Side-chain replacements in a nanobody against a DUF2000 protein

The target was a DUF2000 domain-containing protein from Spirochaetota, with this sequence: MKIAIIINEVLPCGLVSNTAAVLGISLGKAFPDIVRESVYDSAGNEFVGITCLNIPILSATGEKLKEIAGKVQQDEEIFSIPFIEVAQRCRDYDSYKECLLKMPPEQVAYSGLALVGPDKKVSRYTGALPLVR

The site on it combined a small hydrophobic patch with several acidic side chains. The binder was a 112-residue nanobody (VHH), which started as: EVQLVESGGGLVQAGGSLRLSCVASGINISNHYMAWYRQPPGNERDWVATISAVGTRYADSVKGRFTVSRDNAKNTLYLQMNSLEPEDTATYYCWDLLTDIWGQGTLVTVSS

The predicted pose of the binder on its target:
Amino acid sequence: MKIAIIINEVLPCGLVSNTAAVLGISLGKAFPDIVRESVYDSAGNEFVGITCLNIPILSATGEKLKEIAGKVQQDEEIFSIPFIEVAQRCRDYDSYKECLLKMPPEQVAYSGLALVGPDKKVSRYTGALPLVR
Amino acid sequence: EVQLVESGGGLVQAGGSLRLSCVASGINISNHYMAWYRQPPGNERDWVATISAVGTRYADSVKGRFTVSRDNAKNTLYLQMNSLEPEDTATYYCWDLLTDIWGQGTLVTVSS
């Protein structure tokens, strides 16, 4: 199993960070077993569990993000989580729902996309993409 | 060792019903992203249904007739197949995304 997060190259640093955090939360809900047990230091202090998985944060154009999102939608071995630009601008989730319901598919702009699947399949979609700088 | 073992296949008349089971061992499949696939005789493997922590999805050809479910206490994935048609004749496989492991398959034959 491989996880990758792809972020729109035009986003400023704060929105890159927000996009990665939001996608990470949805990943944790969909795959709760990727979060491991608590760990302890030599004094017995608890550090709450985190994921042990490598999650590369990759960069792509908005056009490339939309292309990948369309391809993975047809690939039932890939689980994907889209994070669209309008979701970042909405005040609350109910506003986001209303905006998206009215939005033609061609107007959907991606801020990011998380992919989960077999290693080879995820690599086919992501292998040419650079890391976010 | 992680294994997936399908069972419940057999011969059934058109319009009939079957329930397939996929018993997992060596892992706990609660909340796993898992799917049923089928391979008709002489054809490629086709996606049938998916279950995850967040919901279920079905191929158009089986919507309303097939139901995927999971019993966490028995560590078992199910496929309930109703209103079976001859075109449903295939070997049925379960698959787990986390391990990328496939079962050995169970044969379903639907006669007219």

The target's side of the site comprised Lys29, Ala30, Pro32, Asp33 and Asp119 in helices, Phe79, Val116 and Gly117 in strands, and Met1, Phe31, Glu76, Glu77 and Pro118 in loops. Numbering runs sequentially along each chain and follows no antibody scheme. Every structure and binding outcome described here was computed, and none was measured. Each trial was made on the best design so far, called the template, and compared with it. The first template was the starting nanobody, which could not be placed on the target with confidence.

Trial 1 introduced Leu97Gln into the binder's CDR3, and predicted binding weakened. The replacement put a polar amide where a hydrophobic side chain had been. Neither version had a reliable position on the target, so contacts could not explain the result, and Leu97 stayed.

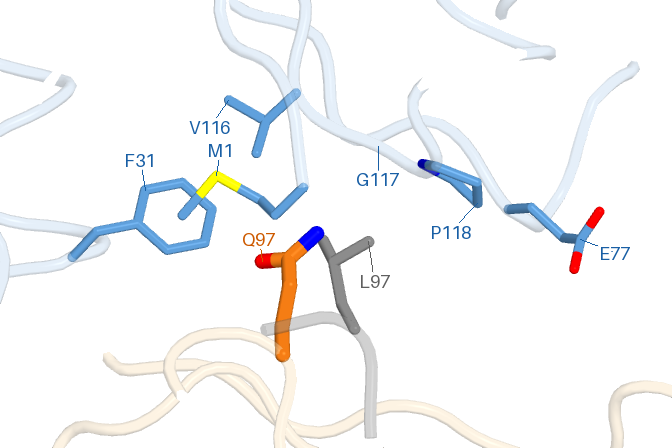
Leu97Gln is shown with the old side chain in gray, the new one in orange, and target residues including Met1, Phe31 and Pro118 in blue. Each close-up shows one of several predicted models, with close polar atoms joined by dashes; only those that persist from model to model count as bonds in the text.

In trial 2, swapping in Ser30Tyr in CDR1 left the nanobody a weaker predicted binder. A small polar side chain became a large aromatic one, but the binding arrangement remained uncertain and offered no structural explanation. The template kept Ser30.

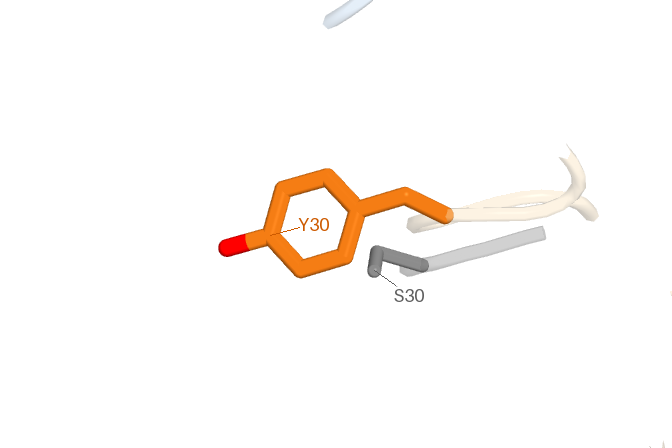
Ser30Tyr is shown in close-up, with no target residue near enough to be drawn.

Trial 3 was Leu97Val in CDR3, and its computed effect on binding was unfavorable. Again there were no dependable contacts to compare. Valine is hydrophobic but shorter than leucine, so this result and the glutamine one together suggested that reach or shape might matter here. The starting design remained the template.

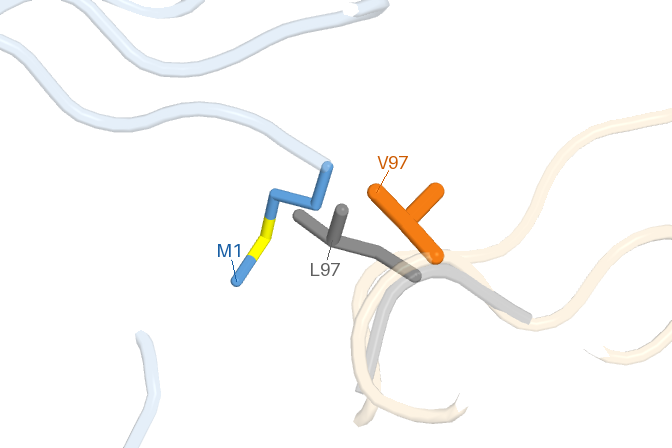
Leu97Val is shown near target Met1, with the old binder laid onto the new pose.

What Asp100Glu in CDR3 did to predicted binding in trial 4 was strengthen it greatly. The nanobody now took up a well-defined position. Its Glu100 hydrogen-bonded to the backbone of target Met1 and Asp119 and rested against target Pro118. Both side chains are acidic, so the likely advantage was glutamate's extra methylene, which could bring the carboxylate within reach of those backbone groups. The gain came despite the nearby negative charge of target Asp119. Glu100 was carried into the new template.

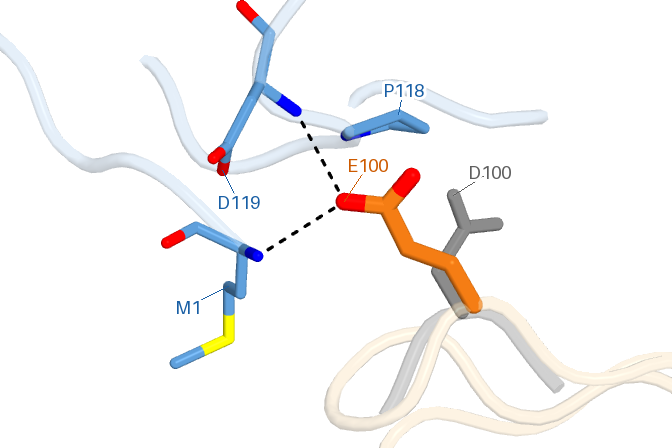
Asp100Glu is shown with target Met1, Pro118 and Asp119.

When Tyr33Trp was introduced into CDR1 in trial 5, modelled binding weakened sharply. The tyrosine had lain against target Phe31 and Phe79 and hydrogen-bonded to the backbone of target Glu76. Tryptophan kept the Phe31 contact and met target Glu77, but gave up Phe79 and the hydrogen bond. In CDR3, binder Trp95 lost target Glu77 and binder Leu97 lost target Phe31. The double ring was probably too bulky to fit without disturbing its neighbors, and it was not kept.

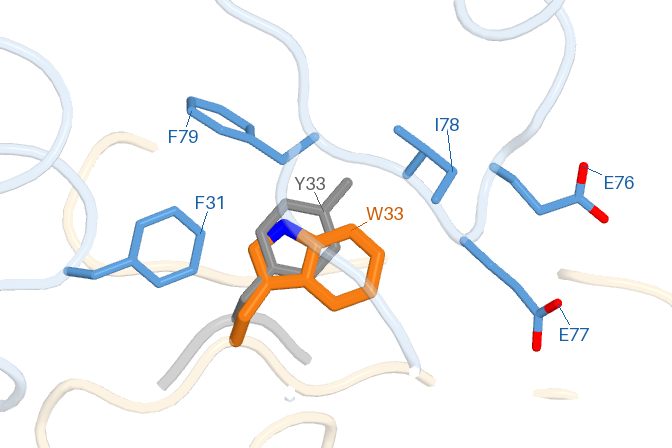
Tyr33Trp is shown with target Phe31 and the stretch from Glu76 to Phe79.

Trial 6 swapped in Tyr33Phe + Val54Ile, in CDR1 and CDR2, and left the nanobody a stronger predicted binder. Phenylalanine stayed against target Phe31 and Phe79 but lost the hydrogen bond to the target's Glu76 backbone, which thus appeared dispensable. Isoleucine touched target Lys29, Ala30 and Phe79, just as valine had. A less polar ring may have suited the aromatic patch, or isoleucine's extra carbon may have filled space better, but the trial did not separate the two. Both replacements entered the template.

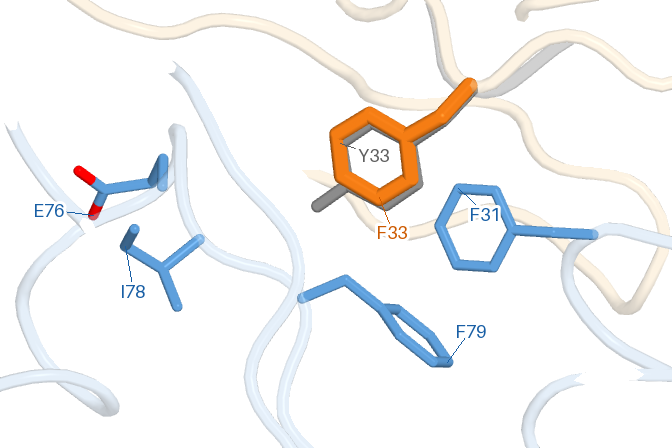
Tyr33Phe is shown with target Phe31, Glu76, Ile78 and Phe79.

Trial 7 was Thr50Lys + Leu98Pro, in CDR2 and CDR3, and its predicted effect was roughly neutral. Threonine had only grazed target Glu76, whereas lysine formed a salt bridge with it and a hydrogen bond to its backbone. Proline, however, kept little of leucine's contact with target Met1, and binder Leu97 came away from target Phe31. A polar gain may have offset a packing loss, although both replacements could also have mattered little. Neither was carried forward.

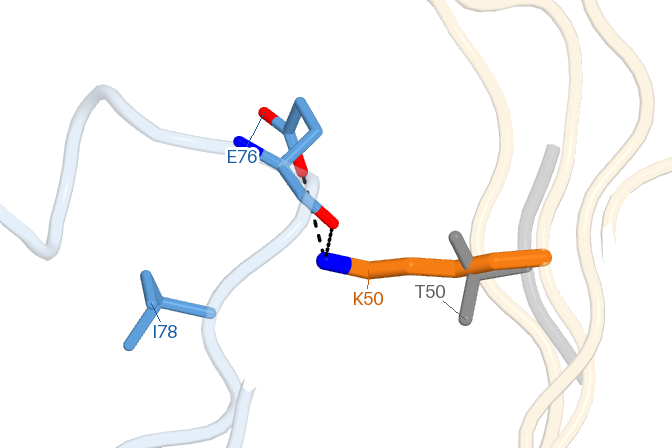
Thr50Lys is shown with target Glu76 and Ile78.

What Ile54Val + Leu97Ile, in CDR2 and CDR3, did to computed binding in trial 8 was weaken it greatly. At binder position 54, valine held on to target Phe79 but lost Lys29 and Ala30. Binder Leu97 had nestled among target Met1, Phe31, Val116, Gly117 and Pro118, and isoleucine reached only Gly117 and Pro118. Binder Ala53 also left target Pro32, and binder Glu100 lost its bond to the target's Asp119 backbone. New contacts from binder Phe33 to target Ile78 and from binder Ser52 to target Phe79 evidently did not compensate. The template stood.

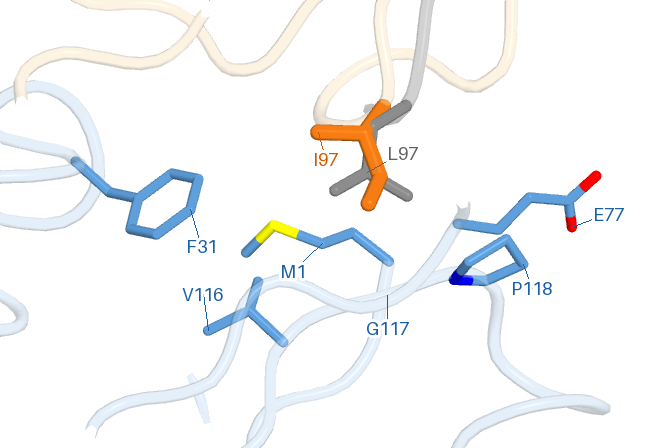
Leu97Ile is shown with target Met1, Phe31, Glu77, Val116, Gly117 and Pro118.

When Leu97Ile was introduced alone in trial 9, predicted binding again fell steeply. Where leucine had tied together several separate stretches of the target chain, the variant had no trustworthy placement at all. This replacement was therefore enough to cause a large loss with Ile54 still present. Isoleucine matches leucine in size but, like valine, branches next to the backbone, which suggested that the spot needed leucine's particular shape. Leu97 was retained.

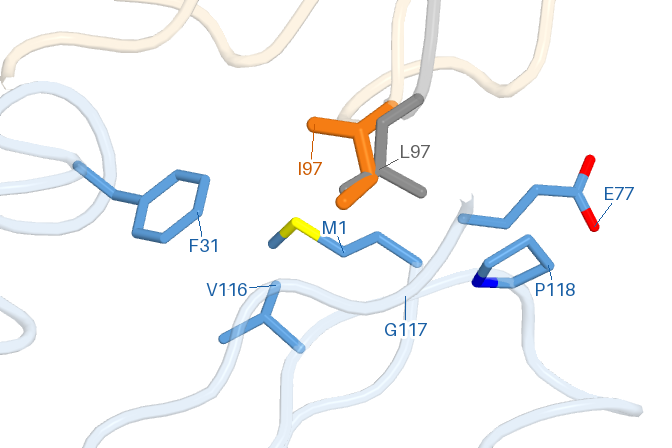
Leu97Ile is shown among target residues including Met1, Phe31, Val116 and Pro118.

Swapping in Phe33Met + Glu100Asp, in CDR1 and CDR3, left a far weaker predicted binder in trial 10. The template's ring contacts with target Phe31 and Phe79, and its backbone bonds to target Met1 and Asp119, gave way to an arrangement too uncertain to read. Undoing the gain of trial 4 could have accounted for this by itself, so methionine could not be judged separately. Both replacements were dropped.

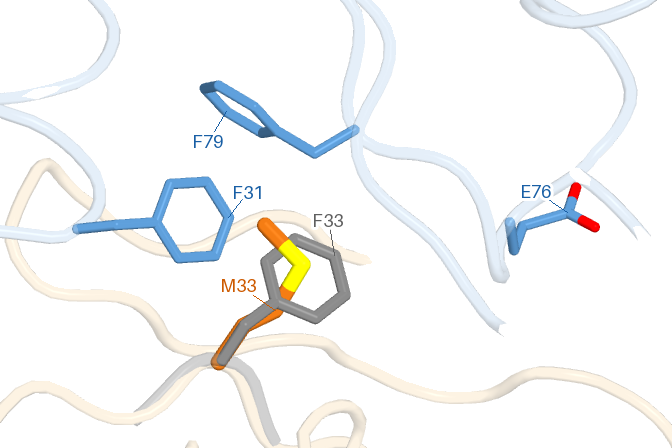
Phe33Met is shown with target Phe31, Glu76 and Phe79, with the variant laid onto the earlier design's pose.

Trial 11 was Ile54Leu + Glu100Tyr, in CDR2 and CDR3, and its modelled effect was strongly unfavorable. The nanobody no longer settled reliably on the target, so the fate of the Ile54 contacts with target Lys29, Ala30 and Phe79 was unknown. Tyrosine removed the like charge beside target Asp119, but also the carboxylate that presumably held the target backbone. That loss was a plausible cause, though leucine may have contributed. The template did not change.

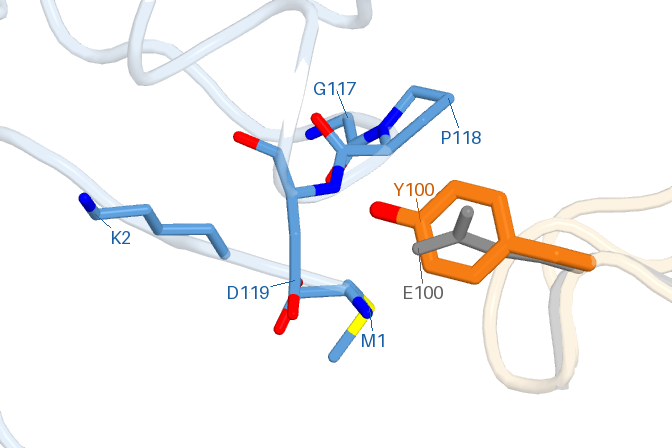
Glu100Tyr is shown with target Met1, Lys2, Gly117, Pro118 and Asp119, with the variant laid onto the earlier design's pose.

What Ala53Val in CDR2 did to predicted binding in trial 12 was weaken it severely. Alanine had fitted against target Ala30 and Pro32. Valine touched only Pro32, and the adjacent binder Ile54 lost target Lys29. A larger side chain making less contact suggested a tight space, in which the added methyl groups pushed the loop away from the target. Ala53 stayed.

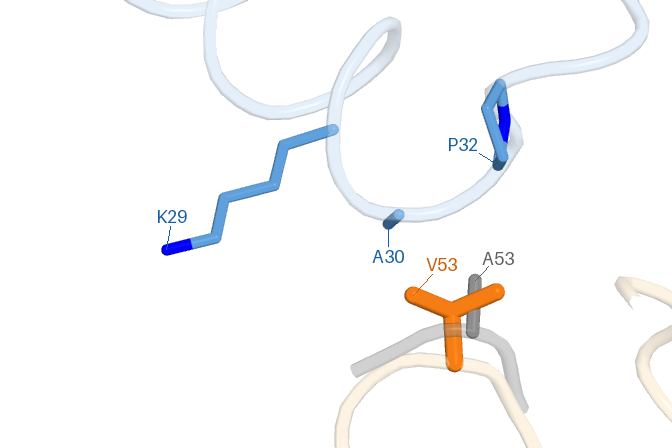
Ala53Val is shown with target Lys29, Ala30 and Pro32.

With Phe33Arg + Glu100Asp introduced into CDR1 and CDR3 in trial 13, computed binding was much weaker. Arginine still lay against target Phe31 and Phe79, while binder Ala53 lost target Ala30. Aspartate still touched target Pro118 but no longer bonded to the backbone of target Met1 or Asp119, supporting the inference that it was too short. Arginine's share of the loss could not be isolated, and neither replacement was kept.

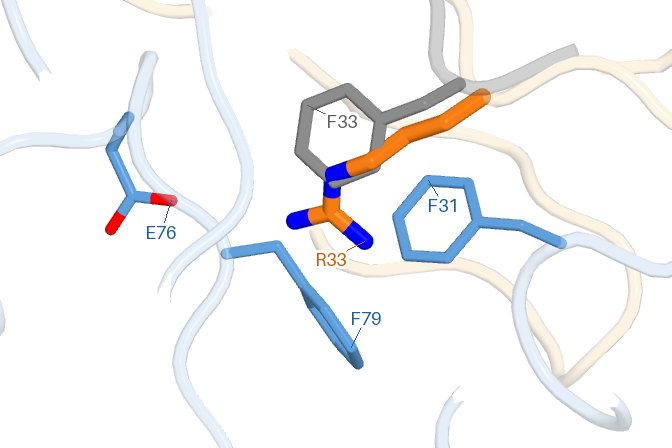
Phe33Arg is shown with target Phe31, Glu76 and Phe79.

In trial 14, swapping Leu97Asn + Leu98Pro into CDR3 left the nanobody a much weaker binder in the prediction. Both leucines had touched target Met1, with Leu97 also covering target Phe31 and Val116 through Pro118, and the variant could not be positioned with any certainty. Proline had been tolerated alongside Thr50Lys, while every other departure from Leu97 had fared poorly. The short, polar asparagine was thus the likelier cause, although it was not tested alone. The template was unchanged.

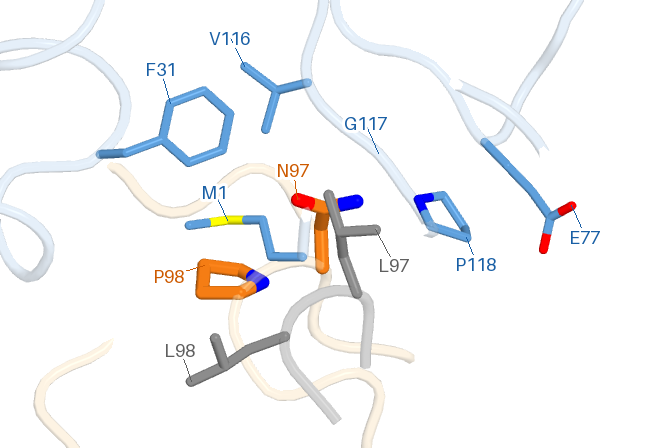
Leu97Asn + Leu98Pro is shown with target Met1, Phe31, Glu77 and Val116 through Pro118.

Trial 15 was Leu98His in CDR3, and its predicted effect on binding was favorable. Leucine had leaned on target Met1, and histidine kept that contact while also reaching target Phe31. In CDR1, binder Asn31 gained packing against target Asp33. The flat imidazole ring may have suited the aromatic Phe31 better than an aliphatic side chain did. His98 joined the template.

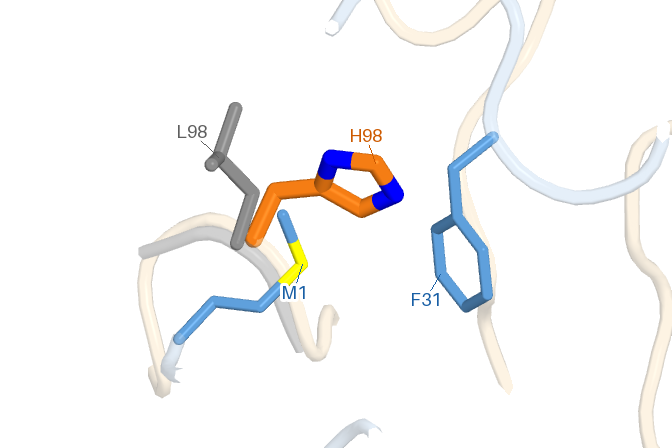
Leu98His is shown with target Met1 and Phe31.

The best design overall carried Tyr33Phe + Val54Ile + Leu98His + Asp100Glu. It had a confidently modelled interface and was predicted to bind far better than the start. Its sequence was: EVQLVESGGGLVQAGGSLRLSCVASGINISNHFMAWYRQPPGNERDWVATISAIGTRYADSVKGRFTVSRDNAKNTLYLQMNSLEPEDTATYYCWDLHTEIWGQGTLVTVSS

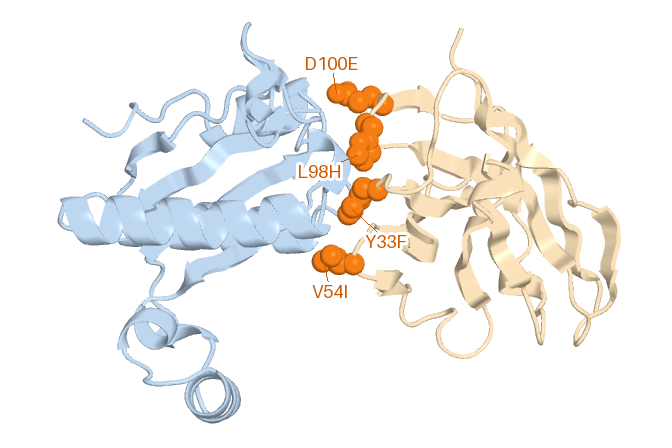
The whole final complex is shown with the target in pale blue, the binder in pale orange, and the side chains that differ from the start as orange spheres.

The predictions favored a binder that fitted closely around target Met1, Phe31, Phe79 and Pro118, with the clearest requirements in CDR3. Binder position 100 did best with glutamate, apparently for its reach to the backbone of target Met1 and Asp119. Position 97 called for leucine against target Met1, Phe31, Gly117 and Pro118, and position 98 preferred histidine to leucine. In the other loops, the predictions favored a small alanine at 53 against target Pro32, along with phenylalanine at 33 and isoleucine at 54 around target Phe79, the latter two having won only as a pair.

Other contacts in the final model were never varied, so their weight remained unknown. Binder Asn31 touched target Pro32 and hydrogen-bonded to target Asp33. The binder's framework Trp47 lay against target Glu76, which also formed a salt bridge with binder Arg57, and binder Trp95 met target Glu77 and Pro118.

The predictions argued against tryptophan at binder position 33, the added bulk of valine at 53, polar or beta-branched side chains at 97, and the shorter acid at 100. Above all they favored exact side-chain length and shape, since even a methylene added or a methyl group moved could greatly change expected binding to this target.